Client: How does a binder cover a greasy patch while coping with the charges around its rim? That is the problem on ribonuclease VapC from Chloroflexota.

The target: MPRAVLDTNVLVSALISPGGASARLLLELRAGAFELILSPLLLAELREVLGRDKFRRYVTEAEADAYVDLIRREGVVRADPPPSPEPMSVDPDDEYLIDLAREAGADALVTGDAHLLDLRAIIPVLTPADFLEVLADG

The starting minibinder, 81 residues long: SEAERRARAILQQIIEFGPLYLEFAEEVLTVEGNPDPSDEEIVRSAGEVMERFIRAAAGIPDDEELDVERYLDALRERRRR

A model of the two together, with the target as the first chain:
């Protein structure tokens, strides 16, 4: 069973775009096709992002709380690892995802972020669409 | 026609994602202080949420009919015992 970390924006898109690749990953998760790796920092960032002004027209506070609860129940929460002494990304908010994926032994870090995707020669970074193909390809 | 293809695609999304949004709606109602909501309350809440997201994602104007709640109610009825 593949193990994956989904970045925060993938988790947000899974909620608000029901026809998209991120949303289909949520269906695959519920079908048991992969194990979703989470951490307290990831869950806290998800909640913070859903509370931003640009999402308030889409998502109420109760809906944000409910979504975080649903994601927590669907995934496996790991402790956040200590920060790497040699960061790979220029964005500190991205580095904890790399650290989590590495320490959890994740088969993929799933993101649409170009900065993270630029690292795919070094770490297993995939887009949501690419990860769906991995899951379908058996 | 193109309108028929769009309607079928939207219906497919409702069928595929409806059970997820029904579960999500139950959790929303719990967070809002209703930990034992009726099936009608769950279906209405899920319909409202899913309609909002489908309209935004597909660019469906507010004056075009989209009755997600009716389809979700049918899905719920099939699962009841």
């Amino acid at each position: 069973m593949p193990r994956a970390v989904l970045d925060t924006n993938v988790l947000v898109s899974a909620l608000i775009s029901p026809g998209g690749a991120s949303a289909r990953l949520l269906l695959e998760l519920r079908a048991g096709a992969f194990e979703l790796i989470l951490s307290p920092l990831l869950l806290a960032e998800l909640r913070e992002v859903l509370g931003r002004d640009k999402f308030r027209r889409y998502v109420t506070e109760a809906e944000a709380d409910a979504y975080v609860d649903l994601i927590r129940r669907e995934g496996v929460v790991r402790a956040d690892p200590p920060p790497s002494p040699e960061p790979m990304s220029v964005d500190p908010d991205d580095e904890y995802l790399i650290d989590l994926a590495r320490e959890a032994g994740a088969d993929a870090l799933v993101t649409g972020d170009a900065h993270l995707l630029d690292l795919r020669a070094i770490i297993p970074v995939l887009t949501p669409a690419d990860f769906l193909e991995v899951l379908a390809d058996g | 026609s193109e309108a028929e293809r769009r309607a079928r695609a939207i219906l497919q999304q409702i069928i595929e994602f409806g059970p997820l949004y029904l579960e999500f709606a139950e959790e929303v109602l719990t967070v809002e202080g209703n930990p034992d909501p009726s099936d009608e309350e769950i279906v209405r809440s899920a319909g409202e949420v899913m309609e909002r997201f489908i309209r935004a994602a597909a660019g469906i104007p507010d004056d075009e009919e989209l009755d997600v709640e009716r389809y979700l109610d049918a899905l719920r009825e099939r699962r009841r015992r």

Consultant: Structures and binding outcomes here are all computed, not measured. The binder's second helix lays Phe17, Leu20 and Phe24 across a surface that includes target Leu15, Leu26, Leu27 and Leu70. Its third helix meets target Tyr58. Salt bridges reach target Arg24, Arg30, Glu63 and Arg73.

Client: Edits always refer to the binder. What does p.Glu23Tyr + p.Glu32Ile + p.Arg52Glu do?

Consultant: Predicted affinity falls sharply, with no reliable pose. Originally, Glu23 pairs with target Arg30, Glu32 touches target Ala62, and Arg52 pairs with target Glu63. Reversing the charge at 52 may cause repulsion, but that edit isn't isolated.

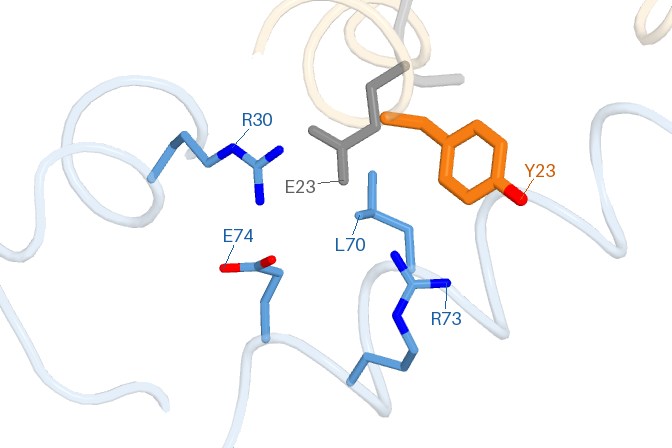
The p.Glu23Tyr edit near target Arg30 and Glu74, with the old side chain gray, the new one orange and target residues blue. Throughout, dashed lines are the polar contacts of just the one model drawn; some don't hold up in repeat predictions, and the text doesn't count them.

Client: And p.Glu23Gln + p.Val28Gln + p.Arg52Thr?

Consultant: Again predicted affinity falls steeply, and the binder's placement is uncertain. The same salt bridges lose their binder charges, while Val28, which rests on target Glu63 and Ala66, becomes longer and polar. Any of these could contribute.

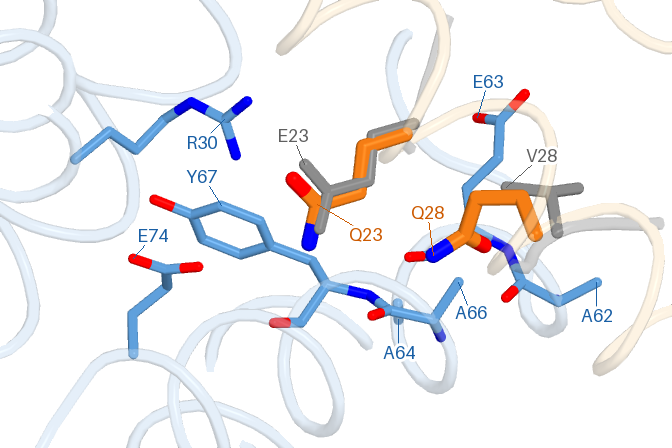
The p.Val28Gln + p.Glu23Gln edits, overlaid on the earlier pose near target Arg30, Glu63 and Ala66.

Client: What about p.Gln13Glu + p.Glu16Ser?

Consultant: There is a large fall in predicted affinity. Gln13 touches target Gly19, and Glu16 pairs with target Arg24. Serine cannot form that salt bridge, though without a dependable pose the cause stays open.

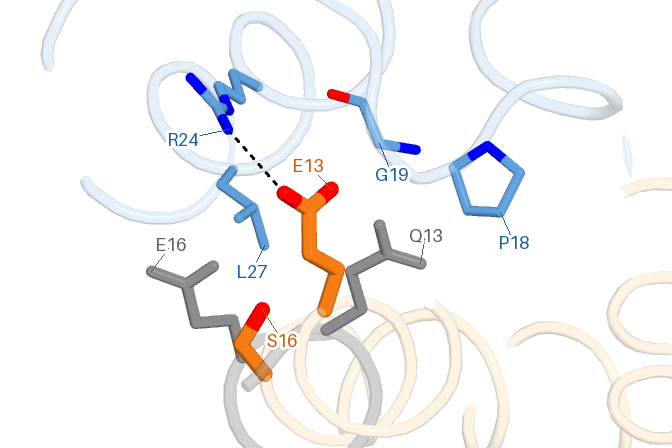
The p.Gln13Glu + p.Glu16Ser edits beside target Gly19 and Arg24.

Client: How does p.Phe53Tyr fare?

Consultant: Predicted affinity falls far, and no convincing complex emerges. Phe53 sits among target Leu15, Ile16, Pro18 and Tyr58. In this design, the added hydroxyl may be hard to accommodate in such nonpolar surroundings.

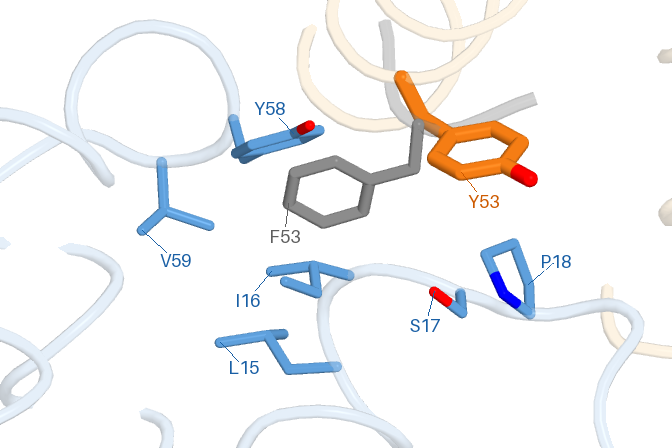
The p.Phe53Tyr edit among target Leu15, Ile16, Pro18 and Tyr58.

Client: And p.Glu27Ala + p.Phe53Tyr + p.Ala56Ile?

Consultant: Predicted affinity rises, making this variant the current lead. Tyr53 hydrogen-bonds to the backbone of target Tyr58, and Ile56 reaches target Arg57 as well as Tyr58. Ala27 touches target Leu70, shedding both a salt bridge to target Arg73 and likely repulsion from target Asp69. Since tyrosine alone fares badly, it apparently needs one or both companion edits.

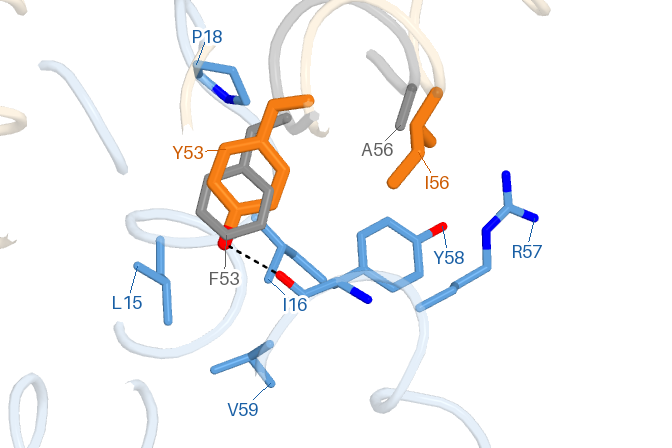
The p.Phe53Tyr + p.Ala56Ile edits by target Pro18, Arg57 and Tyr58.

Client: From that lead, what does p.Glu32Ile + p.Tyr53Trp give?

Consultant: A fall in predicted affinity. Trp53 adds contact with target Leu15 but lacks the hydrogen bond to target Tyr58, and Ile32 only grazes target Ala62. Extra bulk may not repay the lost bond.

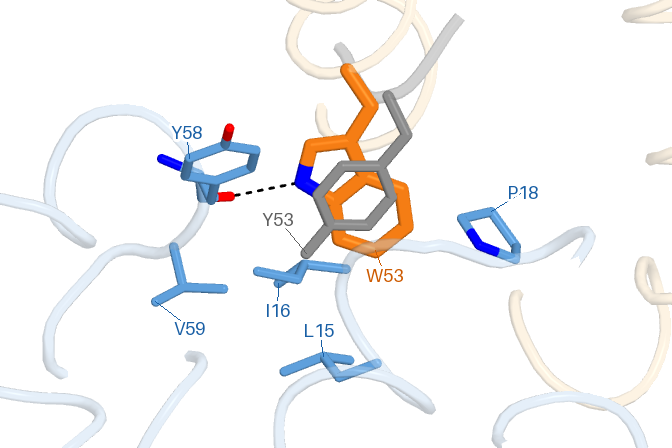
The p.Tyr53Trp edit near target Leu15 and Tyr58.

Client: What happens with p.Glu16Tyr?

Consultant: Predicted affinity falls heavily, leaving no trustworthy pose. Like serine earlier, tyrosine removes the charge that pairs with target Arg24, suggesting that this bridge matters in the current lead.

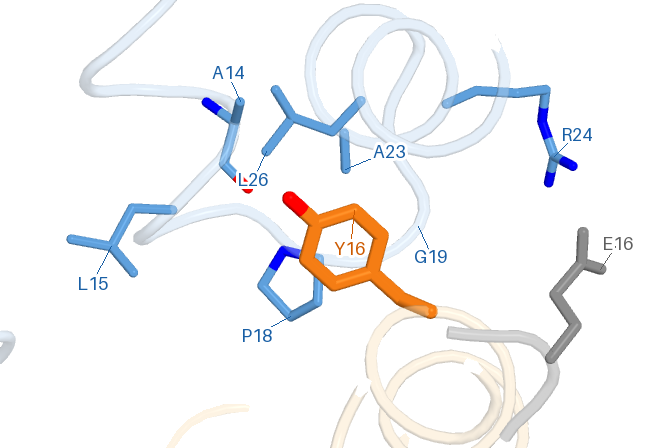
The p.Glu16Tyr edit, overlaid on the earlier pose near target Gly19 and Arg24.

Client: And p.Gln12Glu?

Consultant: Predicted affinity rises, so Glu12 joins the current lead. Neither side chain at this first-helix position touches the target consistently, and the contacts don't explain the gain.

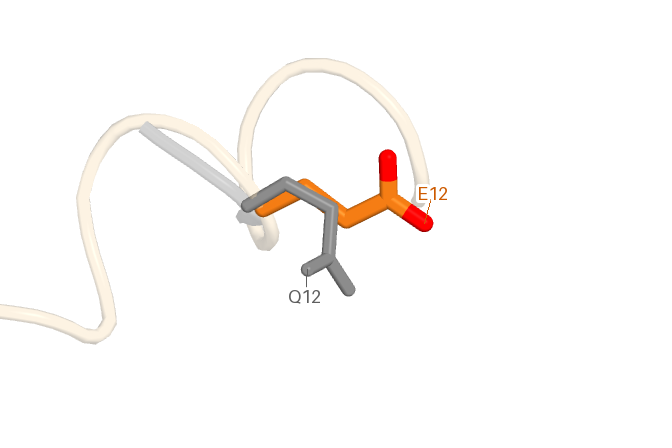
The p.Gln12Glu edit, with no target residue close enough to draw.

Client: How about p.Glu23Tyr + p.Ile56Trp?

Consultant: This variant's predicted affinity falls sharply. Tyr23 trades the salt bridge with target Arg30 for packing and a hydrogen bond to target Glu74. Trp56 loses target Arg57, and binder Tyr53 loses its hold on target Tyr58. The large indole may be crowding its neighbor.

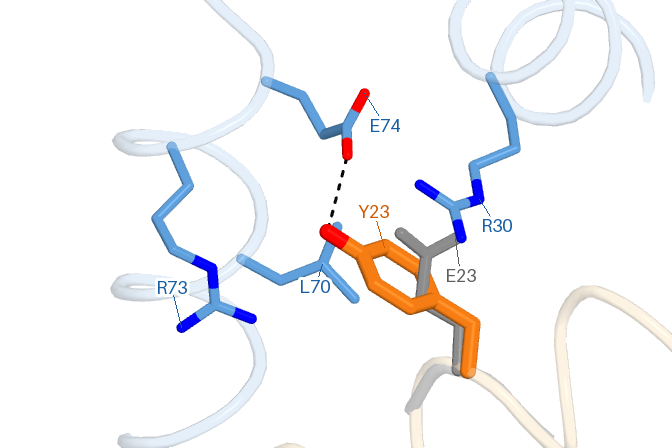
The p.Glu23Tyr edit among target Arg30, Leu70 and Glu74.

Client: What comes of p.Phe17Trp + p.Arg52Lys?

Consultant: A steep fall in predicted affinity. Lys52 preserves arginine's bonds to target Tyr58 and Glu63, whereas Trp17 leaves target Ala23 and Arg24 and picks up Pro18. That casts suspicion on the larger ring without clearing the lysine.

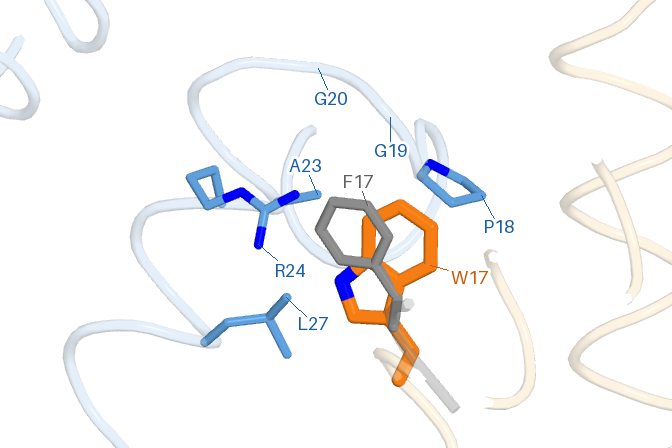
The p.Phe17Trp edit near target Pro18, Ala23 and Arg24.

Client: And p.Ile14Ala + p.Val31Ile?

Consultant: Predicted affinity falls. Trimming loop residue Ile14 removes its contact with target Pro18, while Ile31 meets target Ala62, Asp65 and Ala66 just as valine does. Binder Phe17 and Leu20 also lose some packing, perhaps because the helix shifts.

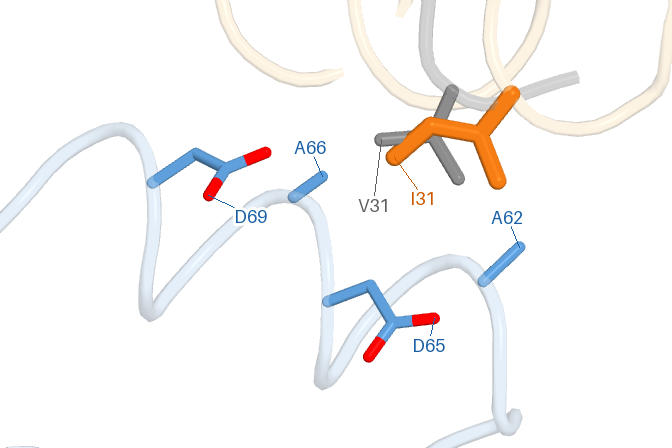
The p.Val31Ile edit against target Ala62, Asp65 and Ala66.

Client: What does p.Ile15Pro + p.Glu23Pro do?

Consultant: Predicted affinity rises greatly, and both edits enter the current lead. Position 15 has no lasting target contact before or after. Pro23 rests on target Leu70, giving up the bridge to target Arg30 but removing an acid near target Glu74. The backbone of binder Pro19 now hydrogen-bonds to that arginine, and binder Phe17 and Leu20 reach target Pro18. Binder Glu16 no longer bridges to target Arg24, so that pairing seems dispensable in this arrangement. Proline restricts the backbone and lacks an amide hydrogen, which may reshape the start of the second helix, but neither edit can be credited alone.

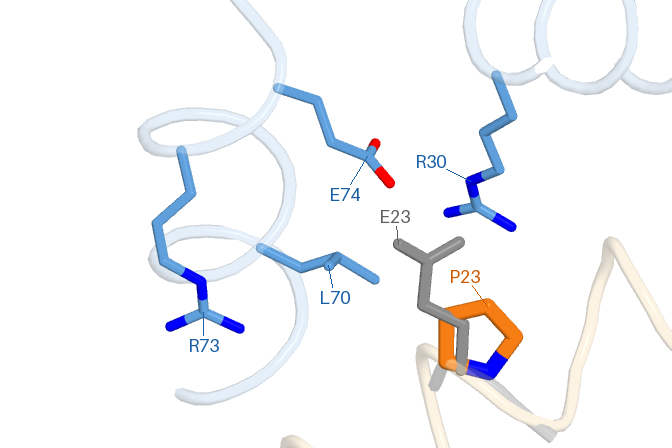
The p.Glu23Pro edit beside target Arg30, Leu70 and Glu74.

Client: And p.Ala27Val + p.Arg79Met?

Consultant: Predicted affinity falls a long way, with no settled binding mode. Ala27 lies against target Ala66, while Arg79, on the fourth helix, merely brushes target Gly19. Branched valine may fit poorly, though methionine could contribute too.

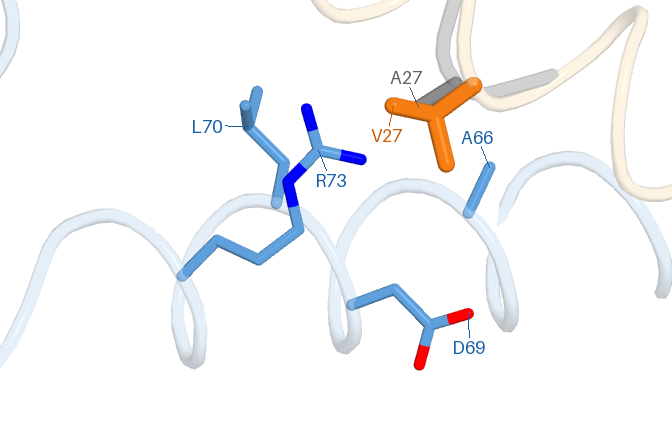
The p.Ala27Val edit near target Ala66 and Leu70.

Client: How does p.Phe24Ile fare?

Consultant: That edit alone makes predicted affinity fall sharply. Isoleucine keeps target Glu63 and Tyr67 but misses Leu15, and binder Leu20 and Tyr21 also lose contacts. The phenyl ring's reach probably helps seat this whole stretch.

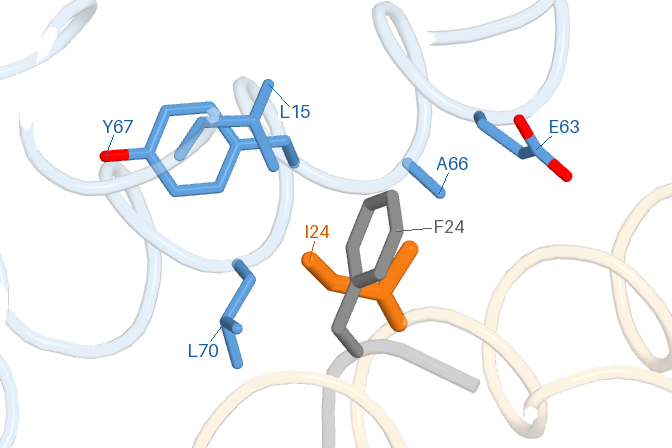
The p.Phe24Ile edit among target Leu15, Glu63 and Tyr67.

Client: What about p.Phe24Trp + p.Val31Lys + p.Ile56Arg?

Consultant: Predicted affinity falls steeply. Trp24 gains a hydrogen bond to the backbone of target Glu63, and Lys31 pairs with target Asp69. However, Arg56 puts positive charge beside target Arg57 even as it bonds to that backbone, and binder Tyr21 loses target Leu15. The new bonds apparently don't offset the disruption.

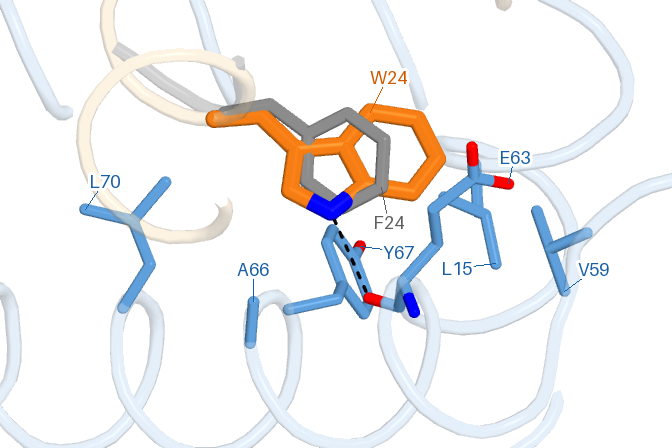
The p.Phe24Trp edit near target Leu15, Val59 and Glu63.

Client: And p.Glu16Asp + p.Leu20Phe + p.Tyr21Trp?

Consultant: The fall in predicted affinity is large. Position 16 stays marginal. Phe20 moves toward target Tyr67 and Leu70, abandoning Pro18, Ala23, Leu27 and the bond to Arg30. Trp21 lacks tyrosine's hydrogen bond to the backbone of target Leu15. Bigger side chains seem to upset the fit.

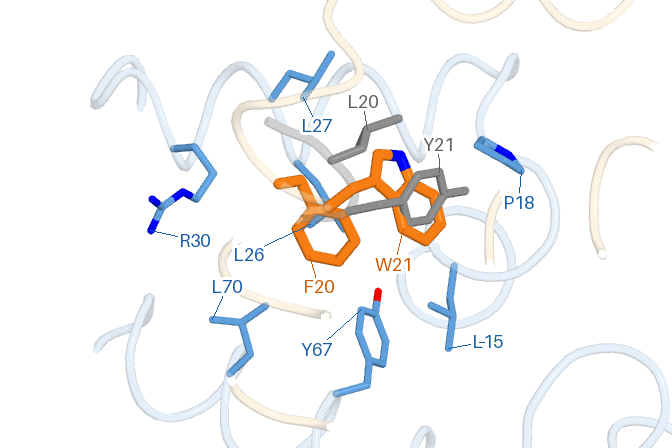
The p.Leu20Phe + p.Tyr21Trp edits near target Leu15, Leu26 and Tyr67.

Client: What does p.Phe17Met + p.Tyr53Ile give?

Consultant: Predicted affinity falls heavily. Met17 still touches target Pro18, but Ile53 loses target Leu15 and Tyr58, hydrogen bond included. The missing phenol is a plausible cause, although binder Leu20 loosens too.

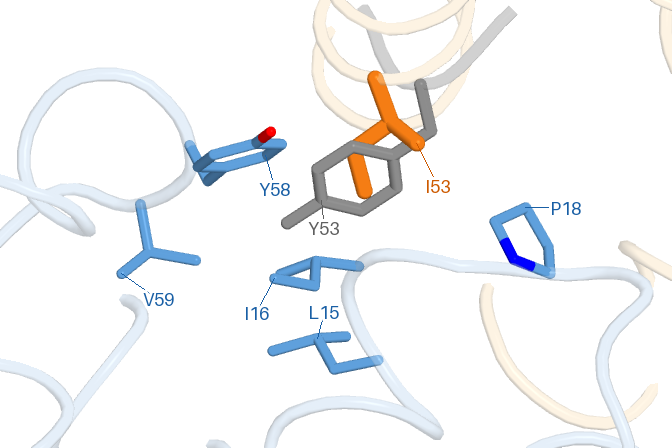
The p.Tyr53Ile edit by target Ile16, Pro18 and Tyr58.

Client: How about p.Ala27Ser + p.Arg79Glu?

Consultant: Here predicted affinity falls far. Ser27 still meets target Ala66, and Glu79 gains a salt bridge to target Arg24, yet binder Leu20 loses target Pro18, Leu27 and Arg30. The new bridge might tug the binder aside, or serine might suit the helix less well.

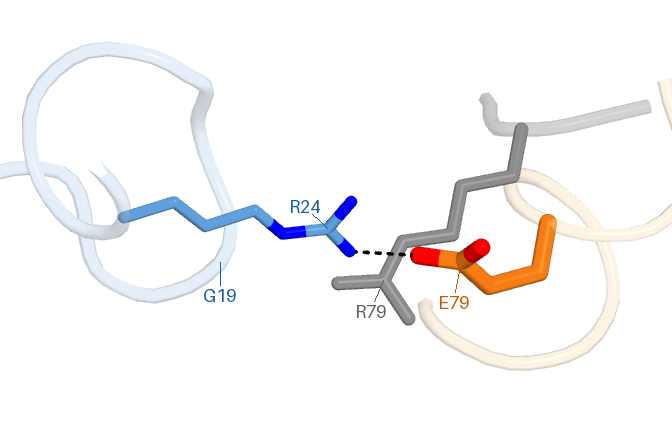
The p.Arg79Glu edit near target Gly19 and Arg24.

Client: And p.Phe24Gly + p.Tyr53Phe + p.Ile56Glu?

Consultant: Predicted affinity falls sharply, without a credible pose. Glycine removes the ring lying on target Leu15 and Tyr67, phenylalanine lacks the hydroxyl for bonding to target Tyr58, and glutamate replaces nonpolar packing against target Arg57 and Tyr58. Their effects can't be separated.

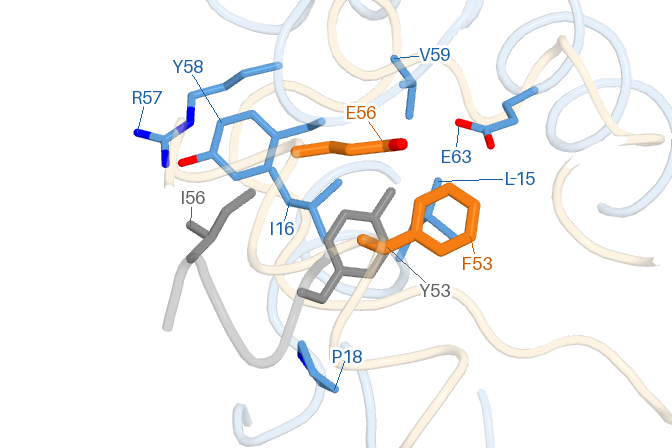
The p.Tyr53Phe + p.Ile56Glu edits, overlaid on the earlier pose near target Arg57 and Tyr58.

Client: Which design comes out best overall?

Consultant: The one carrying p.Gln12Glu + p.Ile15Pro + p.Glu23Pro + p.Glu27Ala + p.Phe53Tyr + p.Ala56Ile. Its predicted affinity is far above the start's, and its interface is confidently modelled.

Its sequence: SEAERRARAILEQIPEFGPLYLPFAEAVLTVEGNPDPSDEEIVRSAGEVMERYIRIAAGIPDDEELDVERYLDALRERRRR

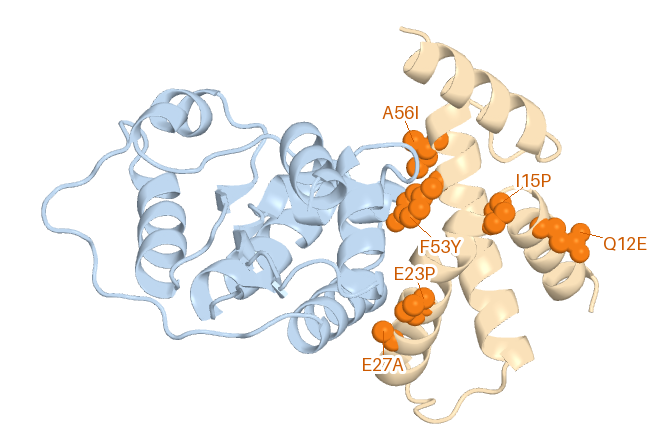
The whole final complex, with the target pale blue, the binder pale orange and side chains that differ from the start as orange spheres.

Client: So what does this target want from a binder?

Consultant: The predictions favor closely fitted nonpolar side chains, secured by hydrogen bonds involving backbone. On the second helix, Leu20 covers target Pro18, Leu26 and Leu27, Tyr21 bonds to target Leu15, and Phe24 spans target Leu15 and Tyr67. Compact Ala27, Val28 and Val31 surround target Ala66. On the third, Arg52 pairs with target Glu63, and Tyr53 bonds to target Tyr58 when accompanied by Ala27 and Ile56. Pro15 and Pro23 are favored together, and Glu12 for reasons unknown.

They disfavor shrinking Phe24, and variants that enlarge positions 17, 20 or 21, put tryptophan or a charge at 56, or remove the positive charge at 52, although those come from combined edits. Avoid gaining a salt bridge at the rim at the expense of central packing.